Side-chain swaps in a minibinder against a NUDIX hydrolase

A site made largely of loops poses an awkward chemical problem. Exposed backbone groups, charged side chains and nonpolar patches lie close together, and a binder has to cover the nonpolar parts while compensating any polar group it takes away from water. The target here, a NUDIX hydrolase from Pseudomonadota, presented such a site to a helical minibinder of 66 residues.

Target sequence: MAGVEVDPQMKEISNVILMRDNKILLGLRSADRATFPGCWAVPGGHLEPGETAEEAALREMQEELGVSVGNLSVLEPIALEADNQSILFHMFTATQWQGGEPLIQNEEHSKIHWFSITEACVLENLALEGYRKCFSALTED

Starting binder: MSEREFRRIMTRIMGELSKLLMEVGSREFAYEELERLMEEYGFSEEEREIARERFLEVVRELFGEQ

Structure prediction before any mutation:
Amino acid sequence: MAGVEVDPQMKEISNVILMRDNKILLGLRSADRATFPGCWAVPGGHLEPGETAEEAALREMQEELGVSVGNLSVLEPIALEADNQSILFHMFTATQWQGGEPLIQNEEHSKIHWFSITEACVLENLALEGYRKCFSALTED
Amino acid sequence: MSEREFRRIMTRIMGELSKLLMEVGSREFAYEELERLMEEYGFSEEEREIARERFLEVVRELFGEQ
């Protein structure tokens, strides 16, 4: 073990922040979603058995937005503990992709929108508070 | 209340409870908040049953394969 404490029931999620023109892409979760309905979230989803976080990130971008991402950069993950469940959000950014304009490919989101980082940081209905720190770290002087 | 209004309030409540579960990490605390919100909004018994079932779905999706 690398000295990291891992709950055997840990859930892992990969999220990709697509970046373009100093903006980031968020999805508004559909009103009928089980969790975080009506909240803005970074696109992504659960790892499948045997997947790495990077593999899941690439798969989810294709499934949700129809884009093939090739240059993931790793950000600090968001780690949460809730009701004896550990949840780890692997966070990535990408600035280049193939497949054209990202477009909703399934019904998981009702819309997508490009936000400036400042706008994204102050959204009241962000799914995770940990996003705010993550987005703030993306700003460049 | 009207079905349209109920759906809008339910979306808001379940979004907030999802966030609360992630911030506090206690389904018991989140369930107590659900009960408080249902009382605050004046949910009927039918509406409360729908909301409780919906909350169980939130918990199931966030925490396990239940």
């Amino acid at each position: 073990m690398a000295g990291v404490e891992v709950d055997p029931q840990m859930k892992e999620i990969s999220n990709v922040i697509l970046m373009r023109d100093n903006k980031i892409l968020l999805g508004l979760r559909s009103a009928d979603r089980a969790t975080f309905p009506g909240c803005w979230a970074v696109p992504g989803g659960h790892l499948e058995p045997g997947e790495t976080a990077e593999e899941a990130a690439l798969r989810e971008m294709q499934e949700e937005l129809g884009v093939s991402v090739g240059n993931l950069s790793v950000l600090e993950p968001i780690a949460l503990e809730a009701d004896n469940q550990s949840i780890l959000f692997h966070m990535f950014t990408a600035t280049q992709w193939q497949g054209g304009e990202p477009l909703i490919q399934n019904e998981e989101h009702s819309k997508i929108h490009w936000f400036s980082i400042t706008e994204a940081c102050v959204l009241e209905n962000l799914a995770l508070e940990g996003y705010r720190k993550c987005f703030s770290a993306l700003t460049e002087d | 209340m009207s079905e349209r209004e109920f759906r809008r309030i339910m979306t808001r409540i379940m979004g907030e409870l999802s966030k609360l579960l992630m911030e506090v990490g206690s389904r018991e605390f989140a369930y107590e908040e659900l009960e408080r919100l249902m009382e605050e909004y004046g949910f009927s018994e039918e509406e409360r049953e729908i909301a409780r079932e919906r909350f169980l779905e939130v918990v199931r999706e966030l925490f396990g394969e239940q």

Nothing was assayed, and every structure and effect on binding is a model's prediction. Each variant was built on, and compared with, the best design so far, called the incumbent.

In the presence of G to M at position 25, R to Y at 54 and E to F at 57, predicted binding was greatly diminished. G25, in the loop after the binder's first helix, had made a backbone-to-backbone hydrogen bond with target D83. Methionine lay against target L80, E81, A82, Q85 and I87, but that bond disappeared, as did the salt bridge from binder R27 to D83. Y54 kept only one of arginine's two bonds to the target backbone. The added nonpolar contact apparently could not replace these polar ones.

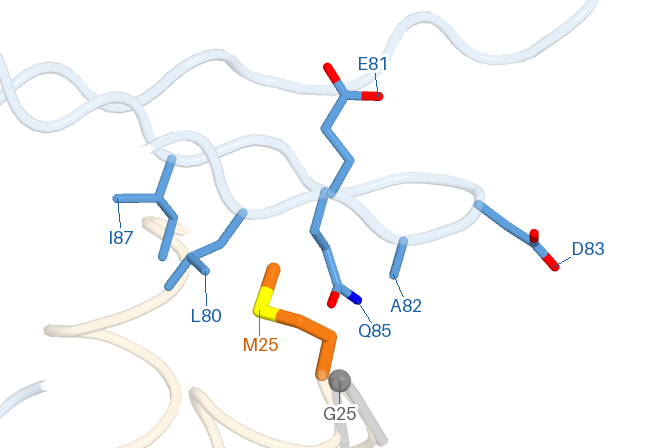
G to M at binder position 25 near target L80 to D83, Q85 and I87, with the old residue gray, the new one orange and the target's residues blue. Throughout, dashed lines are the polar contacts of just the one model drawn; the text goes by what most predictions agree on, which may be fewer bonds.

The predicted effect of T to N at position 11 with K to F at 19 was a large reduction in binding. On the first helix, T11 had rested on target A31 and P37, while K19 lay along target F36, C39 and A127 and bonded to the backbone of E124. A phenyl ring cannot donate that bond, but the variant could not be placed reliably, so its contacts are unknown.

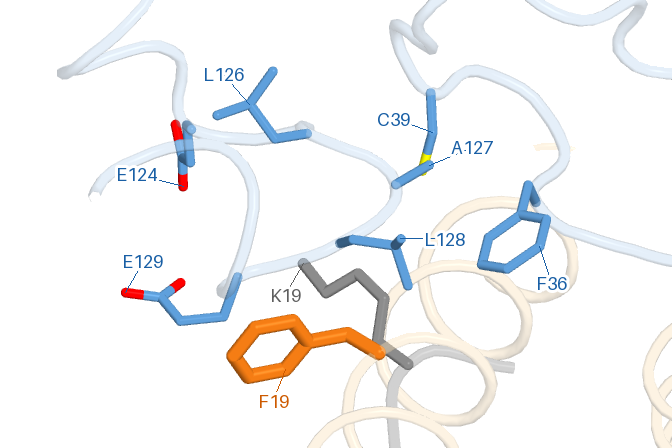
K to F at binder position 19, with target F36, C39, E124 and L126 to E129.

The variant with E to T at position 23 and E to N at 61 was predicted to be about as good a binder as the incumbent. T23 gave up contact with target E129, and N61 exchanged contact with target T35 for a backbone hydrogen bond to target K11. These changes may have been minor or may have cancelled, and neither swap was kept.

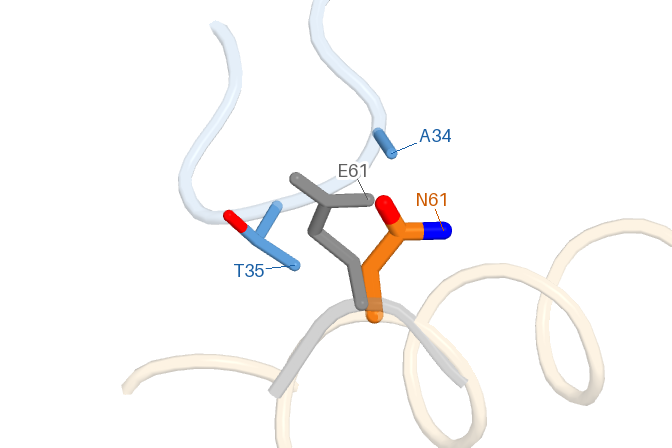
E to N at binder position 61, beside target A34 and T35.

Modelled binding with G to A at position 15 and E to A at 57 was roughly equal to that of the incumbent, which stayed. The new methyl group at 15 settled on target P37, while position 57 still only grazed target A34. Against that small gain, binder K19 lost its bond to target E124 and binder E61 left target A34.

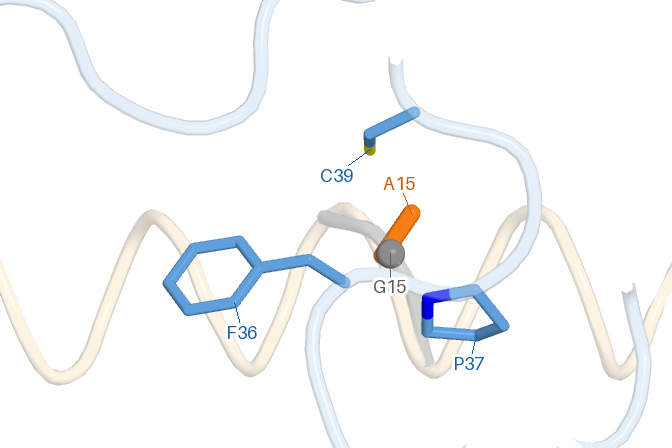
G to A at binder position 15, beside target F36, P37 and C39.

According to the prediction, the variant with K to M at position 19, R to N at 27 and R to W at 54 bound worse than the incumbent. M19 preserved lysine's nonpolar contacts but not its hydrogen bond, N27 lost the salt bridge to target D83, and W54 reached target P37 while losing the bond to the backbone of R33. All three swaps removed a positive charge and a polar contact, so none could be blamed alone.

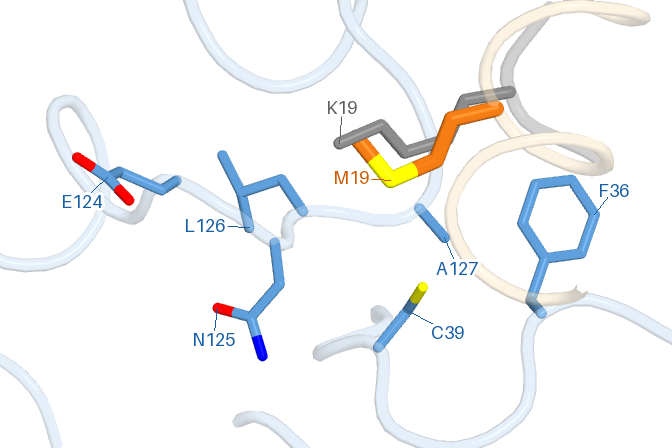
K to M at binder position 19, with target F36, C39 and E124 to A127.

With G to A at position 15, K to R at 19 and E to A at 57, computed binding appeared unaffected, and the swaps were dropped. A15 again met target P37. R19 lay on target F36 and A127 without lysine's bond to E124, and in this setting its charged tip found no partner on the target.

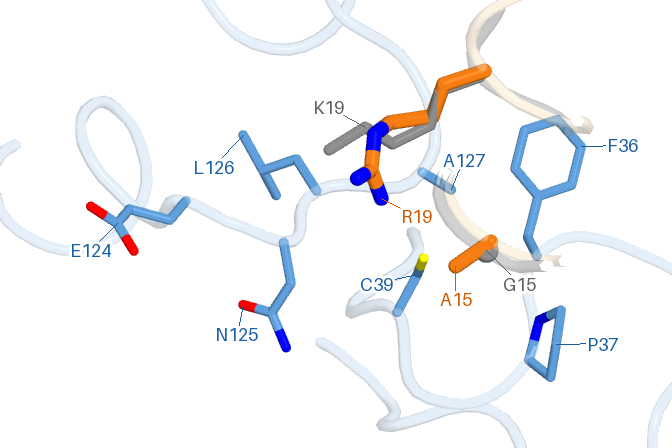
K to R at binder position 19 and G to A at 15, with target F36, P37, C39 and E124 to A127.

The effect of G to S at position 15, K to R at 19 and L to F at 21 was a reduction in predicted binding. S15 bonded to the backbone of target P37, and F21 met target A82 and D83. R19 now bonded to the backbone of target L126 and paired with E129, though it also approached the like charge of target R132. These contacts were mostly gains and do not readily explain the result.

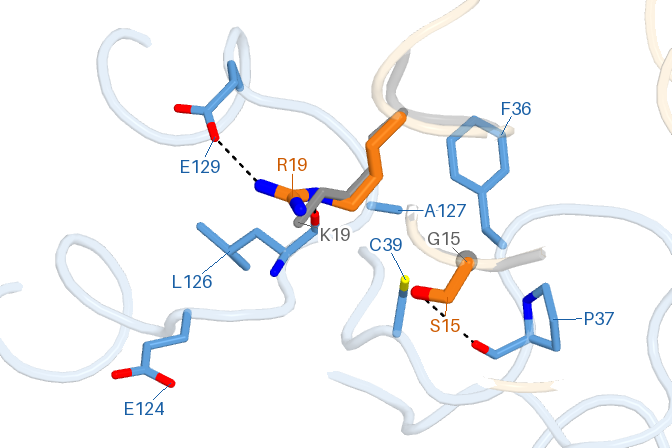
K to R at binder position 19 and G to S at 15, with target residues including F36, P37, L126 and E129.

The variant with V to A at position 58 and Q to N at 66 was a better predicted binder and became the incumbent. Position 58, on the third helix, only brushed target A34 and T35 before and after, and position 66 had no lasting contact. Nearby, binder E61 left target A34 and gained a hydrogen bond to T35. A smaller residue at 58 may have let the helix sit more comfortably against this loop, although neither swap was tried alone.

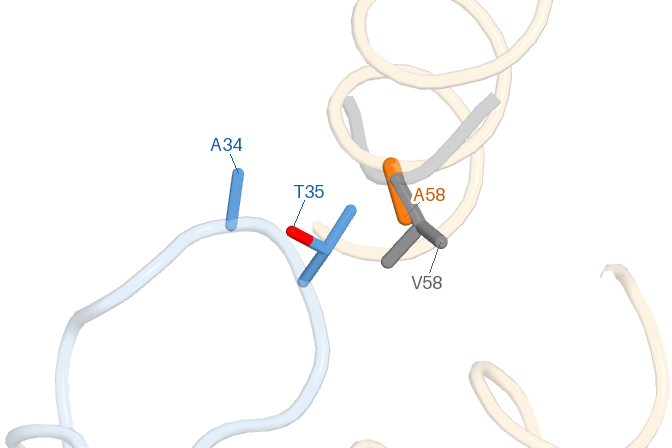
V to A at binder position 58, beside target A34 and T35.

Expected binding with S to G at position 18, R to K at 54 and E to Y at 57 was far worse than that of the new incumbent. S18 had touched target T35 and F36 and bonded to the F36 backbone, whereas glycine hardly reached F36. R54 had bonded to the backbone of target A31 and R33, and the shorter lysine held no steady contact. Y57 stayed on target A34. Losing hydrogen bonds along a single target loop is a plausible cause.

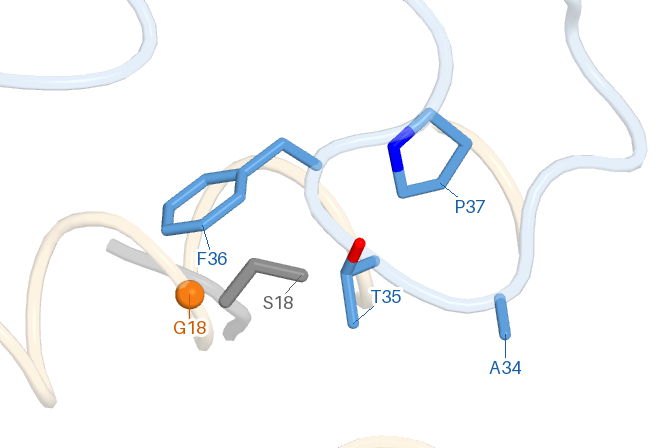
S to G at binder position 18, with target A34 to P37.

By prediction, the variant with M to S at position 14, L to V at 62 and G to A at 64 bound worse than the incumbent. S14 still touched target P37, and A64 gained contact with target Q9 and a backbone bond to Q85. V62, however, only skimmed target T35, where leucine had sat. Shortening two nonpolar side chains probably cost more than A64 returned.

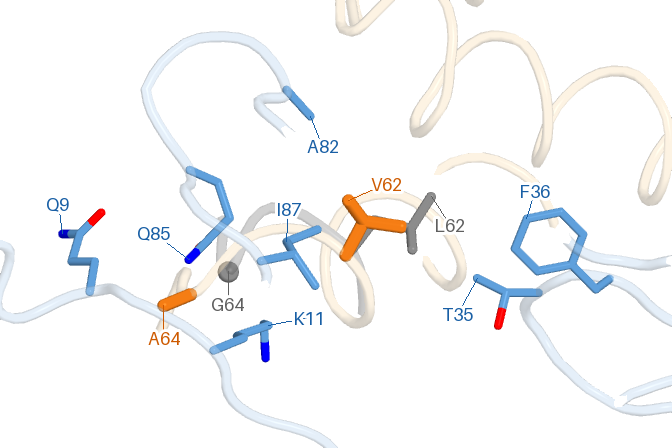
L to V at binder position 62 and G to A at 64, with target residues including Q9, T35, F36 and Q85.

In the presence of M to E at position 14, G to K at 25 and A to S at 58, modelled binding was sharply diminished. No dependable arrangement of the complex emerged. Judging only from the old contacts, a carboxylate may be a poor neighbor for target P37, and lysine may disturb the glycine loop that bonded to target D83.

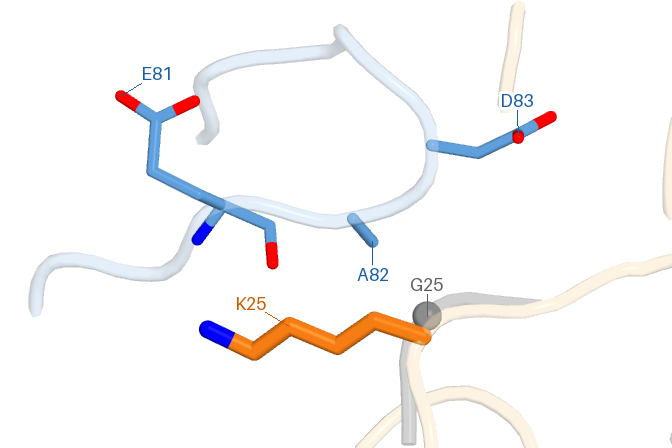
G to K at binder position 25, laid onto the earlier design's pose, with target E81, A82 and D83.

The predicted effect of R to P at position 12, K to R at 19 and F to L at 63 was an improvement in binding, and all three were carried forward. P12, like the arginine before it, made no steady target contact, and L63 kept phenylalanine's contacts with target A82, D83 and Q85. R19 spread across target F36, C39 and A127, bonded to the L126 backbone in place of E124, and formed a salt bridge with E129, close to R132. Binder R27 gained a backbone bond to target D83, and binder L62 met target F36. Arginine's long stem and many donors seem suited to this patch, but the same R19 contacts had appeared in a losing variant, so the accompanying swaps probably mattered.

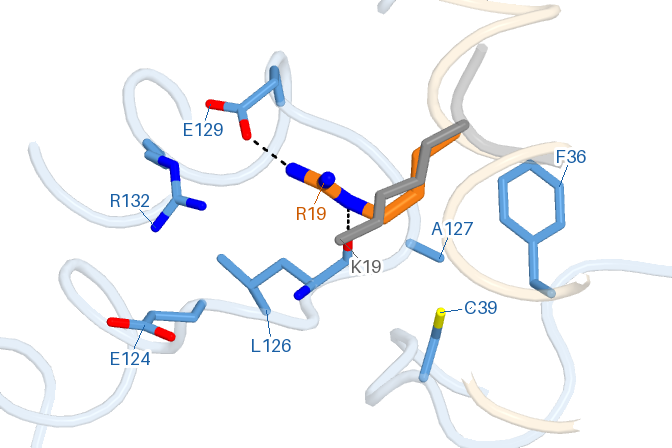
K to R at binder position 19, with target residues including F36, C39, L126, E129 and R132.

The variant with T to L at position 11, R to K at 19 and E to R at 61 was predicted to be a far worse binder than this incumbent. It had no trustworthy placement from which to read contacts. Lysine at 19 had served in earlier incumbents, which casts some suspicion on the larger residue beside target A31 and P37, or on the reversed charge where binder E61 had bonded to target T35.

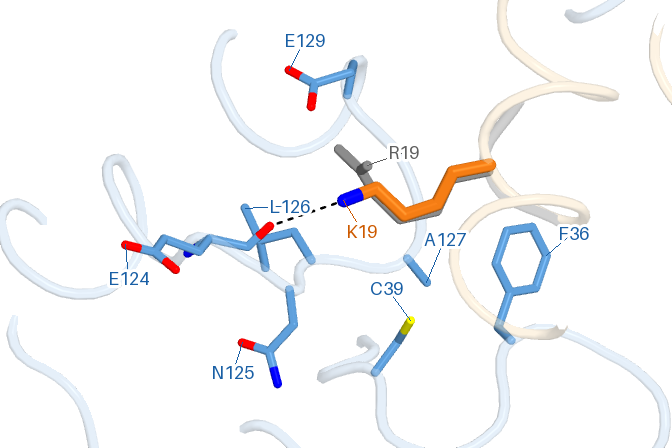
R to K at binder position 19, with target F36, C39, E124 to A127 and E129.

Computed binding with M to A at position 14, R to V at 27 and E to H at 61 was worse than the incumbent's. A14 still met target P37. V27 retained the backbone bond to target D83 but could not form the salt bridge, and H61 exchanged the bond to target T35 for a backbone bond to target K11. Either polar loss, or the smaller surface at 14, could have contributed.

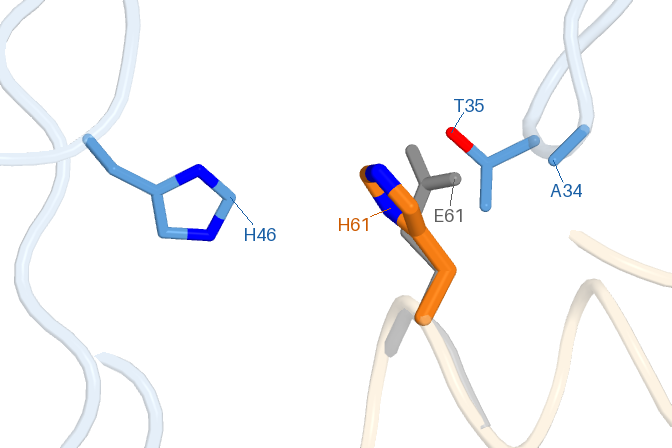
E to H at binder position 61, with target A34, T35 and H46.

According to the prediction, the variant with R to K at position 54 and L to Y at 62 bound far worse. Lysine again lost hold of the target, where arginine had bonded to the R33 backbone. Y62 left target T35 and F36 for Q85, I87 and a bond to the A82 backbone, and binder R19 slipped off target C39 and A127. Both swaps thus appeared to loosen the grip on the target loop around F36.

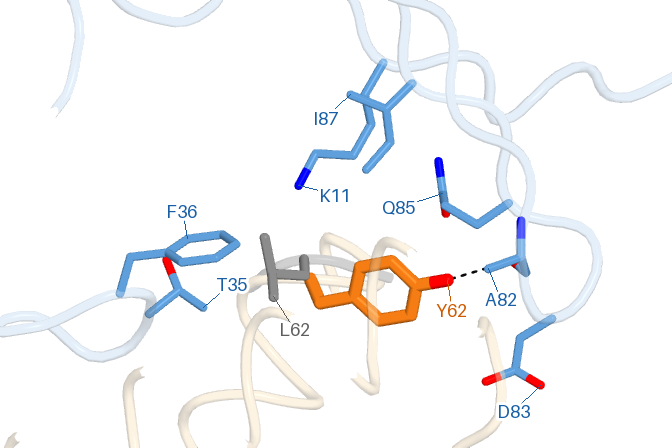
L to Y at binder position 62, with target residues including T35, F36, A82, Q85 and I87.

With T to I at position 11 and L to I at 62, predicted binding appeared diminished. Both isoleucines kept their predecessors' partners, so the local contacts offer no explanation. Farther away, binder R19 lost contact with target C39 and A127, and binder R27 lay less closely against target D83, suggesting a small shift of the whole binder.

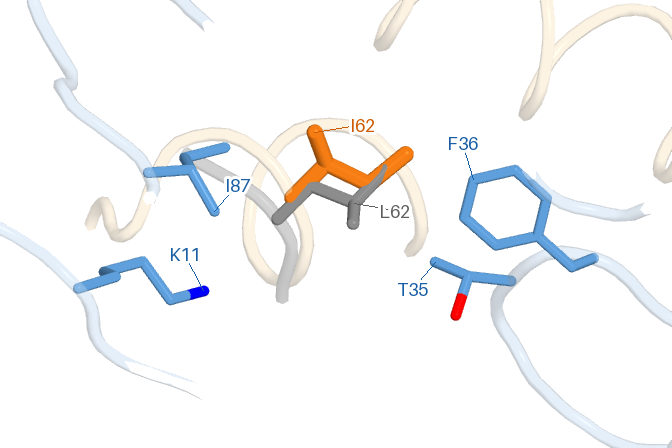
L to I at binder position 62, with target K11, T35, F36 and I87.

The modelled effect of T to M at position 11, G to Y at 25 and L to A at 63 was a large reduction in binding. M11 added contact with target G38. Y25 touched target A82 but lost the backbone bond to D83, as methionine had, and A63 no longer reached the target. Binder R19 also lost its salt bridge with target E129. Glycine may permit a loop shape at 25 that larger residues resist.

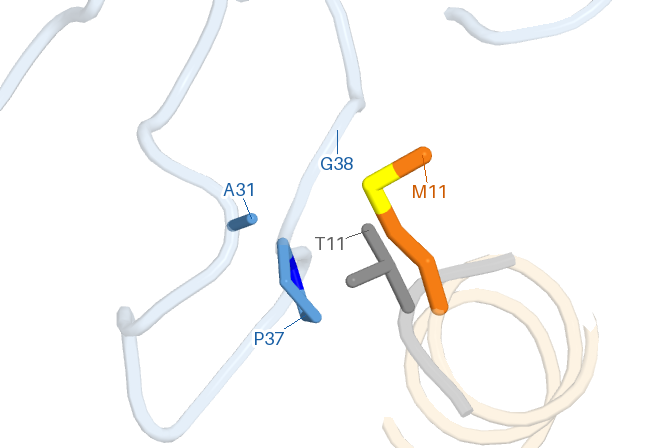
T to M at binder position 11, beside target A31, P37 and G38.

The variant with R to L at position 19 and E to V at 57 was a worse predicted binder than the incumbent. Leucine made only glancing contact with target F36, L126 and A127 and offered neither of arginine's polar interactions. V57 drew back from target A34, and binder E61 lost its bond to target T35. Nonpolar bulk alone seemed insufficient at 19.

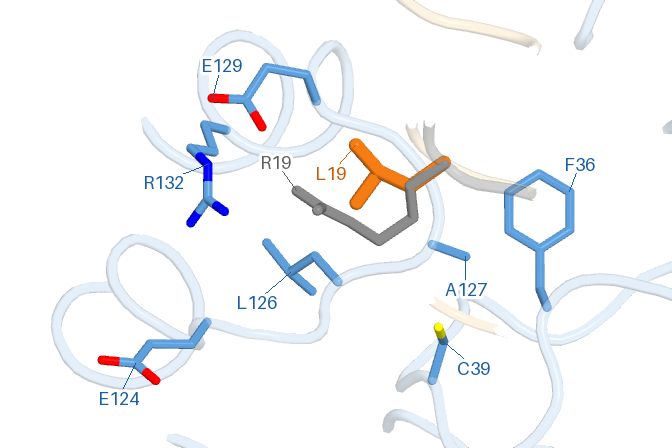
R to L at binder position 19, with target residues including F36, L126, A127, E129 and R132.

Expected binding with T to V at position 11, R to F at 19 and R to H at 27 was far worse than the incumbent's. V11 kept threonine's contacts, but F19 merely brushed target F36, and H27 replaced the salt bridge to target D83 with a hydrogen bond. The loss of both salt bridges, along with the packing at 19, is a likely explanation.

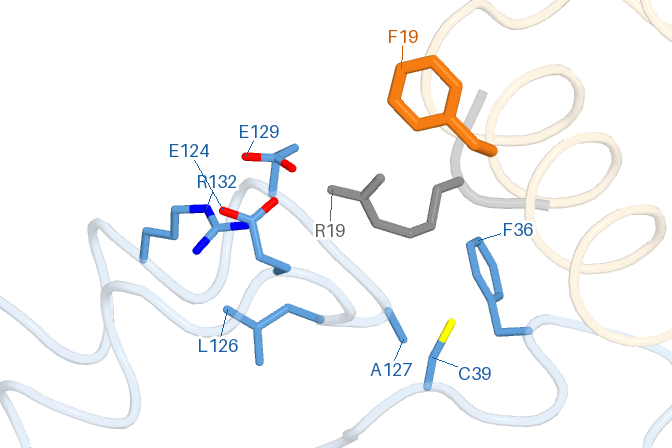
R to F at binder position 19, with target residues including F36, C39, A127, E129 and R132.

The best design overall carried R to P at position 12, K to R at 19, V to A at 58, F to L at 63 and Q to N at 66. It was predicted to bind far better than the start, with a confidently modelled interface.

Final binder: MSEREFRRIMTPIMGELSRLLMEVGSREFAYEELERLMEEYGFSEEEREIARERFLEAVRELLGEN

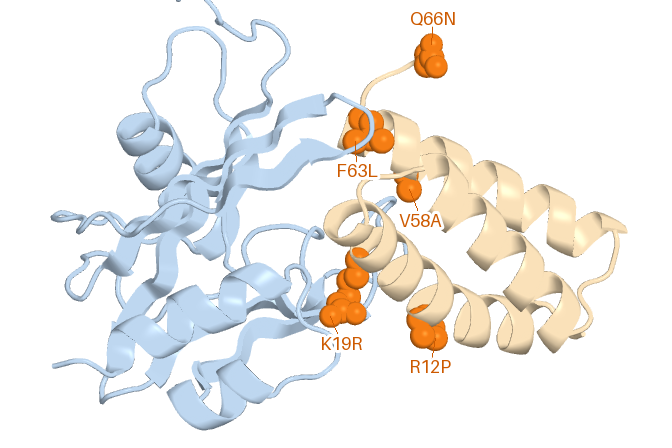
The whole final complex, with the target pale blue, the binder pale orange and the side chains that differ from the start as orange spheres.

The predictions favored a nonpolar center surrounded by hydrogen bonds, many of them to the target's backbone. At the center, binder M22, which was never swapped, lay against target F36, L80, I87 and L128. Binder T11 and M14 covered target P37, L62 covered target T35 and F36, and L63 covered target A82, D83 and Q85. Leucine was preferred at 62, while either leucine or phenylalanine made the contacts at 63.

Around that center, the favored design held one target loop with serine at 18 bonded to the F36 backbone, arginine at 54 bonded to the R33 backbone and glutamate at 61 bonded to T35, with a small alanine nearby at 58. It held target D83 with glycine at 25 and arginine at 27. Position 19 did best with a long, positive side chain, ultimately an arginine that lay on target F36 and reached E129.

The predictions disfavored variants with large residues at 25, nonpolar residues at 19, or replacements for T11, M14, R27, R54 or L62, even one as conservative as lysine at 54. Because swaps always came in groups, these preferences are inferences. The recurring pattern was that new packing did not rescue predicted binding when several existing polar contacts were lost.